A nanobody against the Co2+/Mg2+ efflux protein ApaG

Target, bacterial ApaG: MSVKNNNISIKVISHFVKSRSSPENSIFLFSYDVKIKNNGDSEVQLLSRYWHIQDGDGNVEEVRGPGVIGLQPLIKPRMTFEYSSFCPLKTPLGIMSGSYQMKLKSEETFDAPIPAFSLHATEHID

Starting nanobody, numbered sequentially rather than by an antibody scheme: EVQLVESGGGVVQPGGSLRLSCVASRITFELLNMAWYRQTPGNQRDWLATILIDGTTYYADSVKGRFTVSRDNAKNTVYLQMNSLRPEDTALYYCRDEMYNYWGQGTLVTVSS

Computed backbone of the complex, before any changes:
């Protein structure tokens, strides 16, 4: 017995977007770059996303929706799909985690977990 | 309560153009990715275009080159410019916020031959 979602590798890198942030108004904008690699032998389709977002005050927001940025890509064996998006926070620190729902050619679905990653506003003095 | 209100639909001849608008209220519009969808009777809503917080755009293949999504954060408005319209573009058009999943009520576009 095995969980068939083990062949999906997900890597996320986040960045603080200082130019679109306003700390005085409690707006801290982050971008994140996602790479989804299909290490399996069969193609998968990304159907939907789930995000669990916790800010530095402990407030939680959950986001669920179809696709990512409007897309439901077919990811062929050994191929990587990449996309970027944004996450606004009311605090300079936070944590994101989640999952993508995937569909196999057999019509079986599974969740590919997104490892937790931190959001951290960097303050640079010029 | 959050509201998304589409407008600009109507009847147009094939080859014509329309500009749809979607005005958001009671939400911080500048911090949302926004999208357009359409629906024909008996079918699911089809994604058309997305515009991110930073203005980056994505399009479905069926509308690439003909439709342009844009936003005006000062007016809390997302637009869909539709050119070279075809009878198969006849549908109810919706805007949607991609963070909290609110939908508008839709605006009808009819392309009559």
């Amino acid at each position: 017995m095995s969980v068939k979602n083990n062949n999906i590798s997900i890597k996320v890198i986040s960045h603080f977007v200082k130019s679109r942030s306003s700390p005085e108004n409690s707006i801290f904008l982050f971008s994140y770059d996602v790479k989804i690699k299909n290490n399996g032998d069969s193609e998968v389709q990304l159907l939907s996303r789930y995000w669990h977002i916790q800010d530095g005050d402990g407030n939680v927001e959950e986001v669920r929706g179809p696709g990512v940025i409007g897309l439901q890509p077919l990811i062929k064996p050994r191929m990587t799909f990449e996309y970027s998006s944004f996450c606004p926070l009311k605090t300079p620190l936070g944590i994101m985690s989640g999952s993508y729902q995937m569909k196999l050619k057999s019509e079986e679905t599974f969740d590919a977990p997104i490892p937790a990653f931190s959001l951290h506003a960097t303050e640079h003095i010029d | 309560e959050v509201q998304l209100v589409e407008s600009g639909g109507g009847v147009v001849q094939p080859g014509g153009s329309l500009r749809l608008s979607c005005v958001a209220s009671r939400i911080t519009f500048e911090l949302l990715n926004m999208a357009w969808y359409r629906q024909t009777p008996g079918n699911q809503r089809d994604w058309l275009a997305t515009i991110l917080i930073d203005g980056t755009t994505y399009y479905a293949d069926s509308v690439k080159g003909r439709f342009t999504v844009s936003r005006d954060n000062a007016k809390n408005t997302v637009y869909l410019q539709m050119n070279s319209l075809r009878p198969e573009d006849t549908a109810l058009y919706y805007c949607r916020d991609e963070m909290y999943n609110y939908w508008g009520q839709g605006t009808l576009v009819t392309v009559s031959s």

All structures and changes in binding described here are computed predictions, and none has been measured.

The first round makes the replacement D54W in the binder's CDR2, and predicted affinity falls steeply. Asp54 rests against the target's Phe86, whereas with tryptophan the nanobody cannot be placed reliably on the target. There may be too little room for so large a ring, but no new contacts are available to show it.

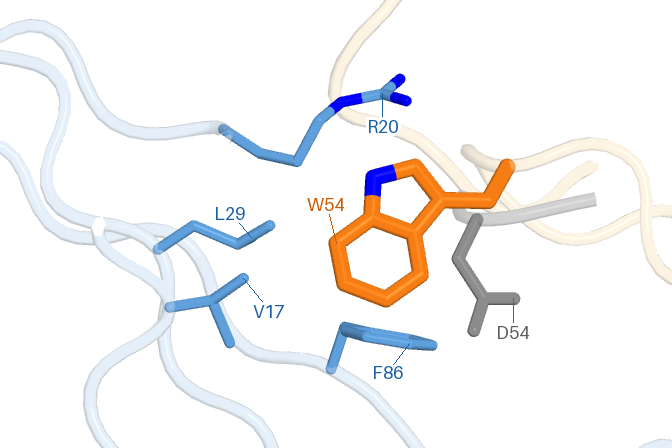
D54W near the target's Arg20, Leu29 and Phe86, with the old side chain gray, the new one orange and target residues blue. These views use one predicted model apiece and draw its polar contacts as dashes; the description keeps to bonds found in a majority of the models.

With I53V, also in CDR2, the nanobody is predicted to bind more tightly, and this becomes the best design so far. The binder's Ile53 touches the target's Leu29 and Phe86, while valine, one carbon smaller, touches only Phe86. Losing a contact does not itself explain a gain, though the shorter branched side chain may sit more easily against these strands.

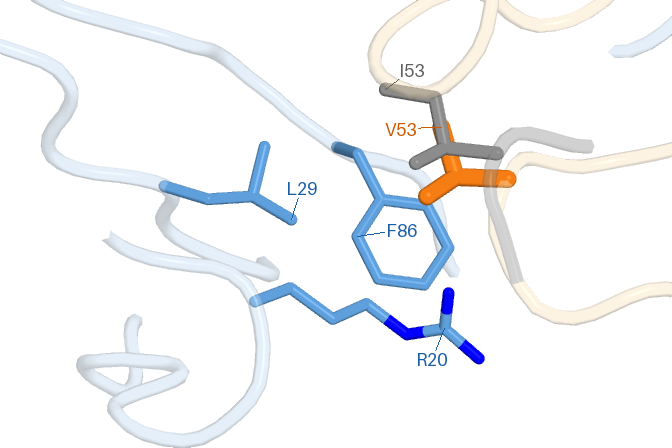
I53V with the target's Arg20, Leu29 and Phe86.

N33Y/L52F gives a far poorer predicted binder and is dropped. In the best design so far, Asn33 in CDR1 hydrogen-bonds to the target's Ser85, and Leu52 in CDR2 lies against the target's Ile69 and Phe86. With aromatic rings at both positions, no dependable binding arrangement emerges. Crowding is plausible, but either replacement could be responsible.

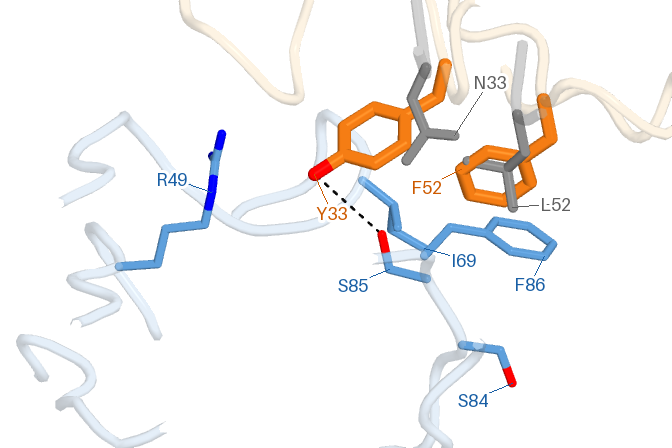
N33Y/L52F with the target's Ile69, Ser85 and Phe86.

M99I, in CDR3, leaves predicted affinity about level, so methionine stays. Met99 lies against the target's Val63 and Pro88; isoleucine only grazes these and their neighbors. The binder's Glu98 also loses its salt bridge to the target's Arg49, which gains a hydrogen bond from the binder's Asn101. The changes may roughly offset one another.

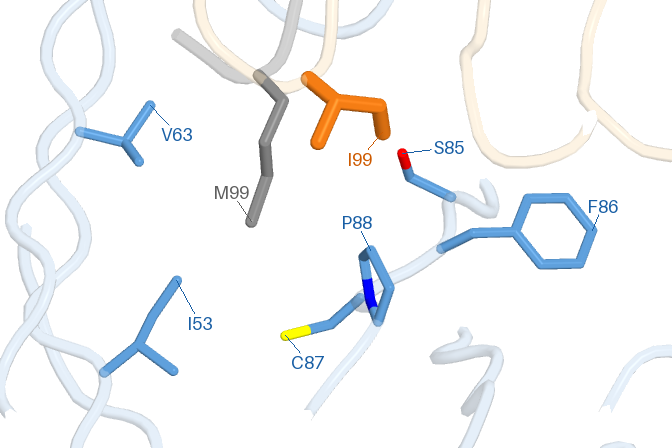
M99I among the target's Val63, Ser85, Phe86 and Pro88.

The next round tries N33Q, which is predicted to bind much more weakly and is not kept. Glutamine hydrogen-bonds to the target's Ser85 just as asparagine does, so the contacts do not account for the loss. Both tyrosine and glutamine are longer than asparagine, which suggests that this position has room only for a short side chain.

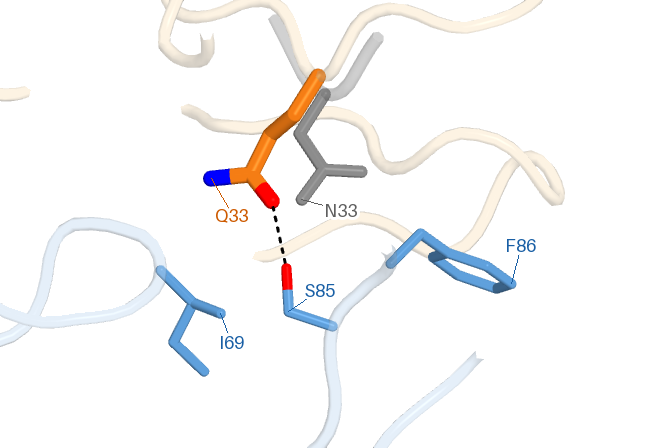
N33Q beside the target's Ile69, Ser85 and Phe86.

L31F/N101D is inferior by the score and is set aside. In CDR1, phenylalanine meets the target's Ile27 and Pro88 as leucine does. In CDR3, Asn101 hydrogen-bonds to the backbone of the target's Arg64, but aspartate hardly reaches that residue, and the binder's Arg96 loses touch with the target's Pro66. Aspartate lacks asparagine's hydrogen-bond donor, a possible cause that this paired change cannot establish.

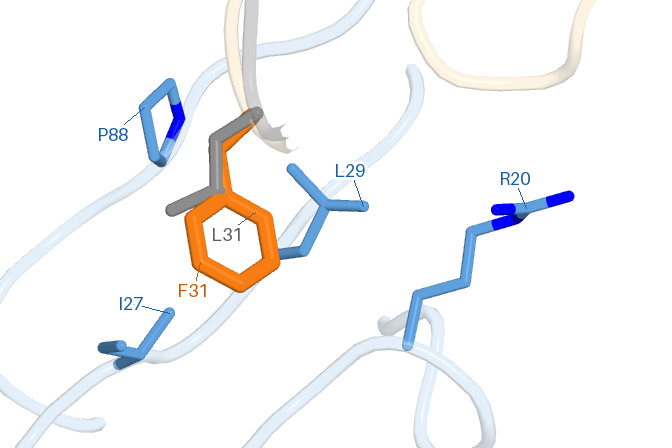
L31F near the target's Ile27, Leu29 and Pro88.

Predicted affinity falls with Y100R in CDR3, and tyrosine is retained. Tyr100 leans on the target's Glu61, and arginine keeps that contact while adding a salt bridge. However, the binder's Met99 leaves the target's Val63, and its Asn101 loses the hydrogen bond to the target's Arg64 backbone. The charge pair apparently does not repay the disturbance to the rest of the loop.

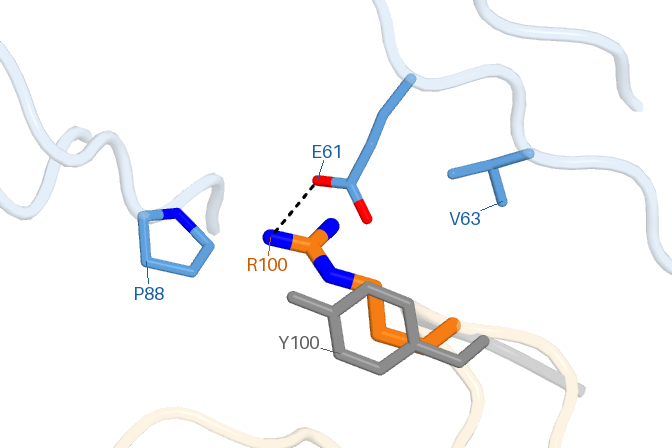
Y100R with the target's Glu61, Val63 and Pro88.

E98W, in the same loop, yields a poorer predicted binder and is discarded. Glu98 holds the target's Arg49 through both a backbone hydrogen bond and a salt bridge. Tryptophan keeps the backbone bond and lies against the arginine, but cannot pair with its charge. The binder's Arg96 also comes off the target's Pro66. A ring seems an incomplete substitute for the acid here.

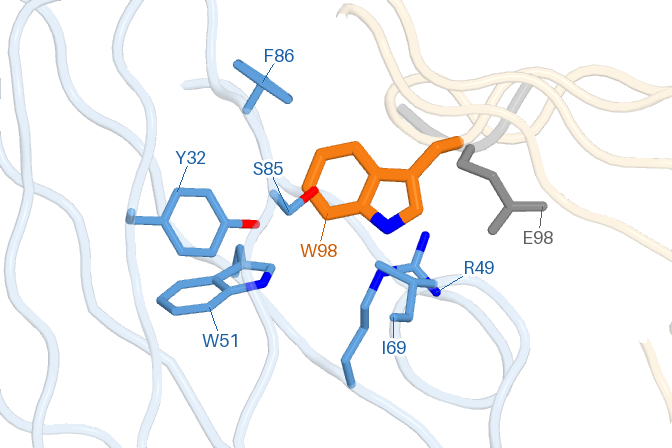
E98W near the target's Arg49, Trp51 and Ile69.

With T50L in CDR2, predicted affinity drops sharply, so threonine remains. Thr50 both touches the target's Ile69 and hydrogen-bonds to its backbone; leucine preserves only the nonpolar contact. Elsewhere, the binder's Trp47 leaves the target's Leu71, and CDR3 gives up contacts with Pro66 and Arg49 for others with the target's Ile53 and Glu62. The small hydroxyl-bearing side chain probably helps seat the whole interface.

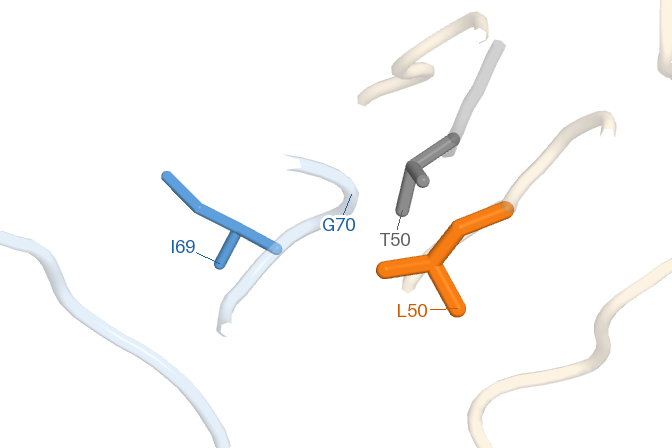
T50L beside the target's Ile69 and Gly70.

E30S/M99F is predicted to bind more tightly and becomes the best design so far. Position 30 in CDR1 has no lasting target contact as either residue. Phe99 keeps methionine's contacts with Val63 and Pro88 and extends to the target's Ile53, Glu61 and Cys87. The binder's Arg96 exchanges its Pro66 contact for a hydrogen bond to the Arg64 backbone, and Asn101 bonds to the target's Glu62 backbone. Broader coverage of this largely nonpolar patch could explain the gain, but neither replacement is tested alone.

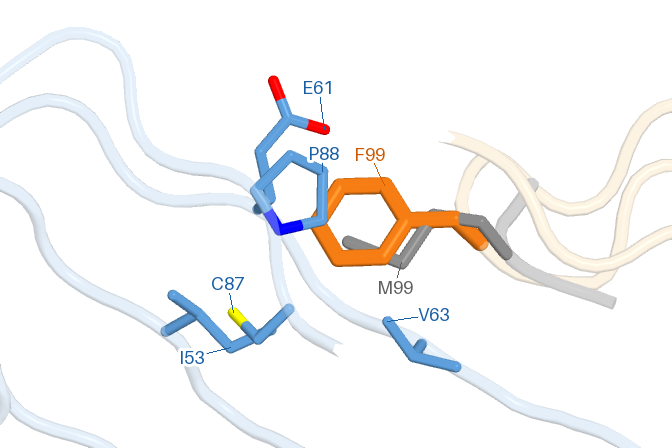
M99F among the target's Ile53, Glu61, Val63, Cys87 and Pro88.

The round with L31G/E98F is far inferior by the score, and neither replacement is kept. Glycine removes the side chain that covers the target's Ile27 and Pro88, leaving faint contacts, although the binder's Thr28 now reaches Ile27. Phe98 keeps the backbone bond to the target's Arg49 and meets Ile69 and Gly70, but forfeits the salt bridge. The binder's Tyr37 and Leu52 also lose the target's Pro66 and Phe86, respectively. Either replacement could contribute.

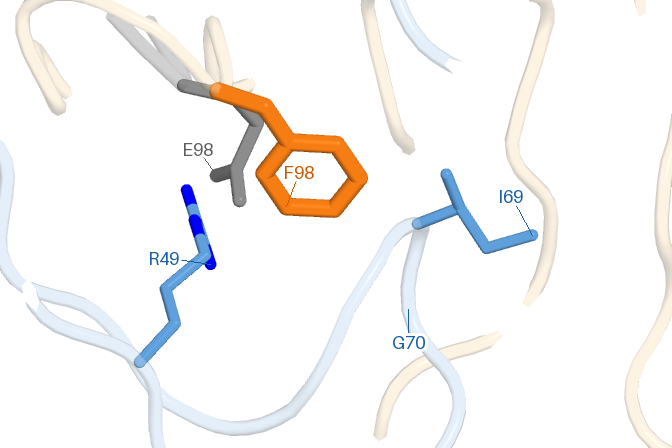
E98F with the target's Arg49, Ile69 and Gly70.

L31S/E98A is predicted to bind far more weakly and is likewise dropped. Ser31 still touches the target's Pro88 but cedes Ile27 to the binder's Thr28. Ala98 retains only the backbone bond to the target's Arg49, and the binder's Asn101 loses its bond to Glu62. Nonpolar coverage and a charge pair again disappear together, so their costs cannot be separated.

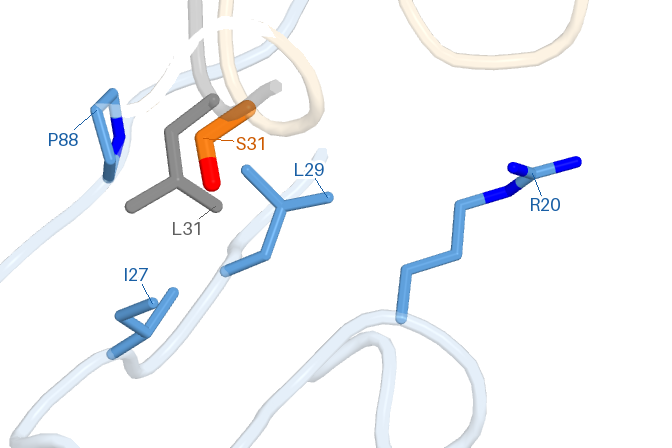
L31S near the target's Ile27, Leu29 and Pro88.

D54Y/E98S lowers predicted affinity greatly, leaving the best design so far unchanged. Tyr54 keeps aspartate's contact with the target's Phe86 and adds Arg20, while Ser98 keeps the backbone bond to Arg49 without the salt bridge. Despite some new contacts from CDR1, the binder's Leu52 slips off Phe86 and its Tyr37 off Pro66. The result fits the earlier losses from a ring at 54 and from removing the acid at 98, without apportioning the effect.

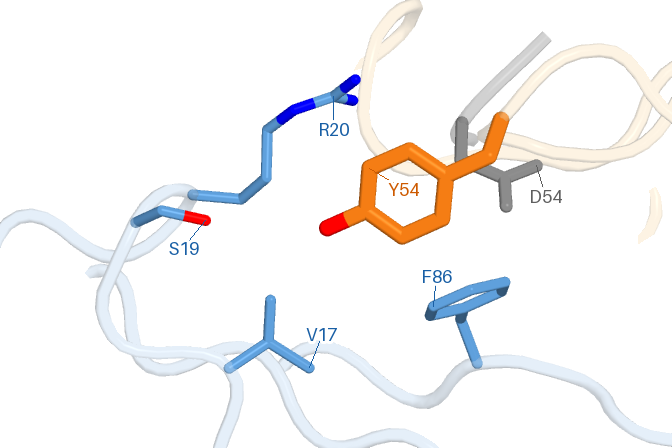
D54Y with the target's Val17, Ser19, Arg20 and Phe86.

V53L produces a much poorer predicted binder, and valine stays. Leucine adds the target's Leu29 to valine's Phe86 contact, while the binder's Phe99 and Asn101 lose the target's Glu61 and Glu62, respectively. Isoleucine and leucine both reach Leu29 and both trail valine. A compact side chain, branched close to the backbone, therefore seems to fit best.

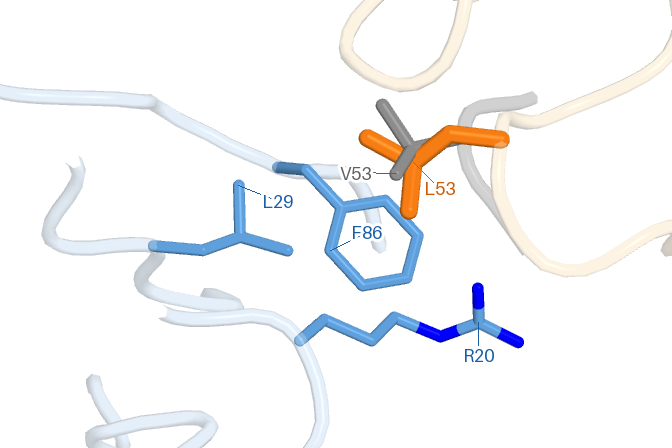
V53L with the target's Arg20, Leu29 and Phe86.

Predicted affinity rises with R96Y in CDR3, which is carried forward as the best design so far. Arg96 hydrogen-bonds to the target's Arg64 backbone, but holds its positive charge close to the target's Arg49. Neutral tyrosine hydrogen-bonds to Arg49 instead, probably turning a repulsion into an attraction. The binder's Glu98 now lies against Arg49 and bonds to the Ile69 backbone, and its Leu52 gains Ile69. These changes appear to outweigh Phe99's loss of the target's Glu61 and Val63 and Asn101's loss of Glu62.

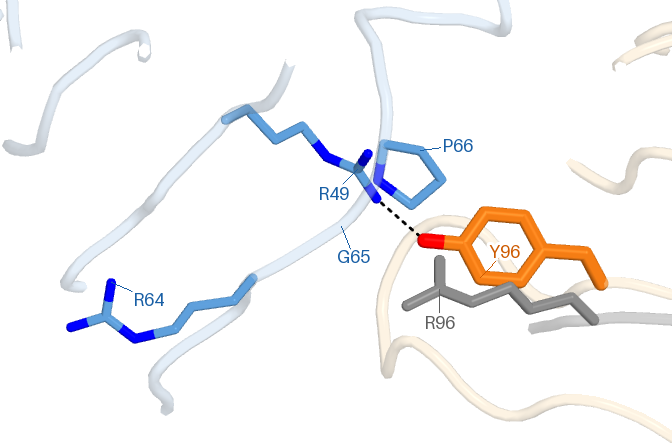
R96Y near the target's Arg49, Arg64, Gly65 and Pro66.

F99L scores about the same, and phenylalanine is retained. Phe99 touches the target's Ile53, Cys87 and Pro88, whereas leucine touches only Pro88. The ring's wider reach thus seems to add little in this design. Together with the earlier tie between methionine and isoleucine, this suggests a site that accepts several nonpolar shapes.

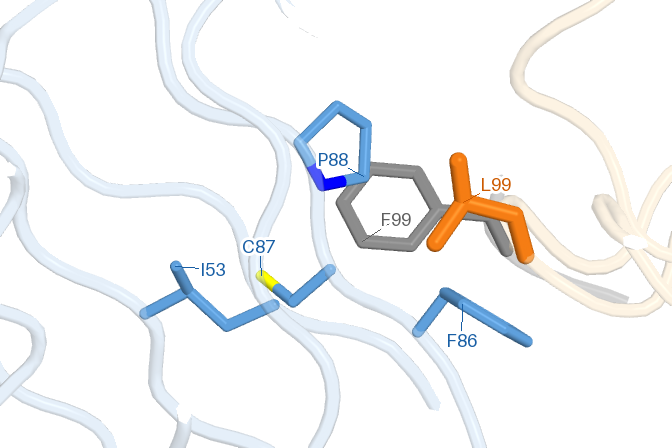
F99L with the target's Ile53, Cys87 and Pro88.

With L31Y, predicted affinity is essentially unchanged, so leucine stays. Tyrosine covers the same target residues, Ile27 and Pro88, and its hydroxyl finds no new partner. An aromatic ring evidently can fit here, which hints that the earlier loss with L31F/N101D owes more to the aspartate, though the surrounding sequence differs.

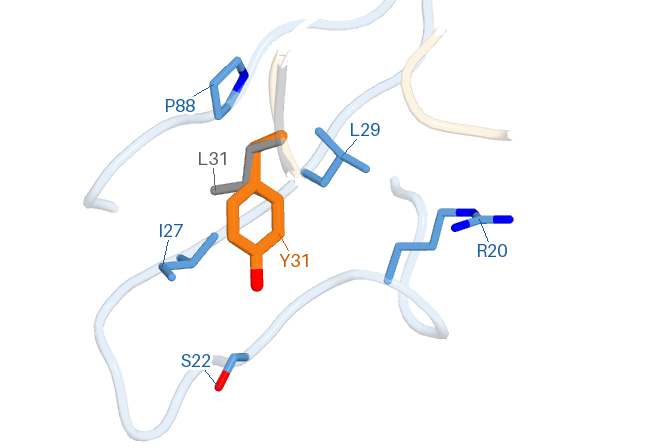
L31Y near the target's Ser22, Ile27 and Pro88.

T50M/Y100R is predicted to bind much more weakly and is not adopted. Met50 touches the target's Ile69 but cannot make threonine's hydrogen bond to its backbone. Arg100 trades tyrosine's close contact with the target's Glu61 for a salt bridge. Their shares are unknown, but the outcome agrees with the separate losses from T50L and Y100R.

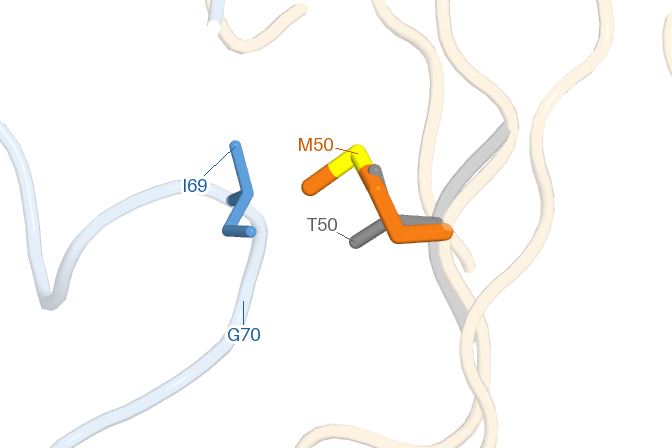
T50M beside the target's Ile69 and Gly70.

The best design overall carries E30S/I53V/R96Y/M99F. It is a far better predicted binder than the starting nanobody, and its interface is modelled with confidence.

Final nanobody: EVQLVESGGGVVQPGGSLRLSCVASRITFSLLNMAWYRQTPGNQRDWLATILVDGTTYYADSVKGRFTVSRDNAKNTVYLQMNSLRPEDTALYYCYDEFYNYWGQGTLVTVSS

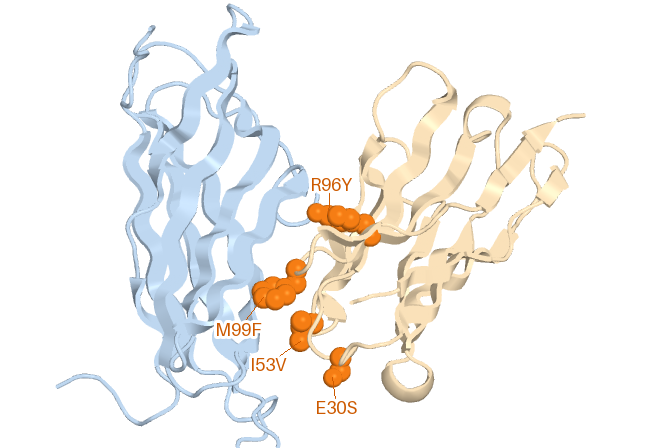
The whole final complex, with the target pale blue, the binder pale orange and the side chains that differ from the start as orange spheres.

For this target, the predictions favor short polar side chains at two sensitive binder positions: Thr50, bonding to the target's Ile69 backbone, and Asn33, bonding to Ser85. Around the target's Arg49, they favor glutamate at 98 and a neutral hydrogen-bonding tyrosine at 96 in place of a second positive charge. Tyr100 against the target's Glu61 is preferred to arginine, and Asn101 at the Arg64 backbone is worth keeping, on less direct evidence.

On the nonpolar surfaces, the predictions favor fit over size. The target's Phe86 is covered by the binder's Leu52, Val53 and Asp54, with valine the best of the residues tried at 53. Near the target's Pro88 there is more latitude: leucine or tyrosine serves at 31, and phenylalanine or leucine at 99. The binder's Tyr58 on Ile69, Trp47 on Gly70 and Leu71, and Tyr37 and Trp103 on Pro66 complete the modelled interface but remain untested. The predictions argue against longer side chains at 33, 50 and 53, aromatic rings at 54 and removal of the acid at 98. They also caution, from paired replacements only, against enlarging 52 or shrinking 31.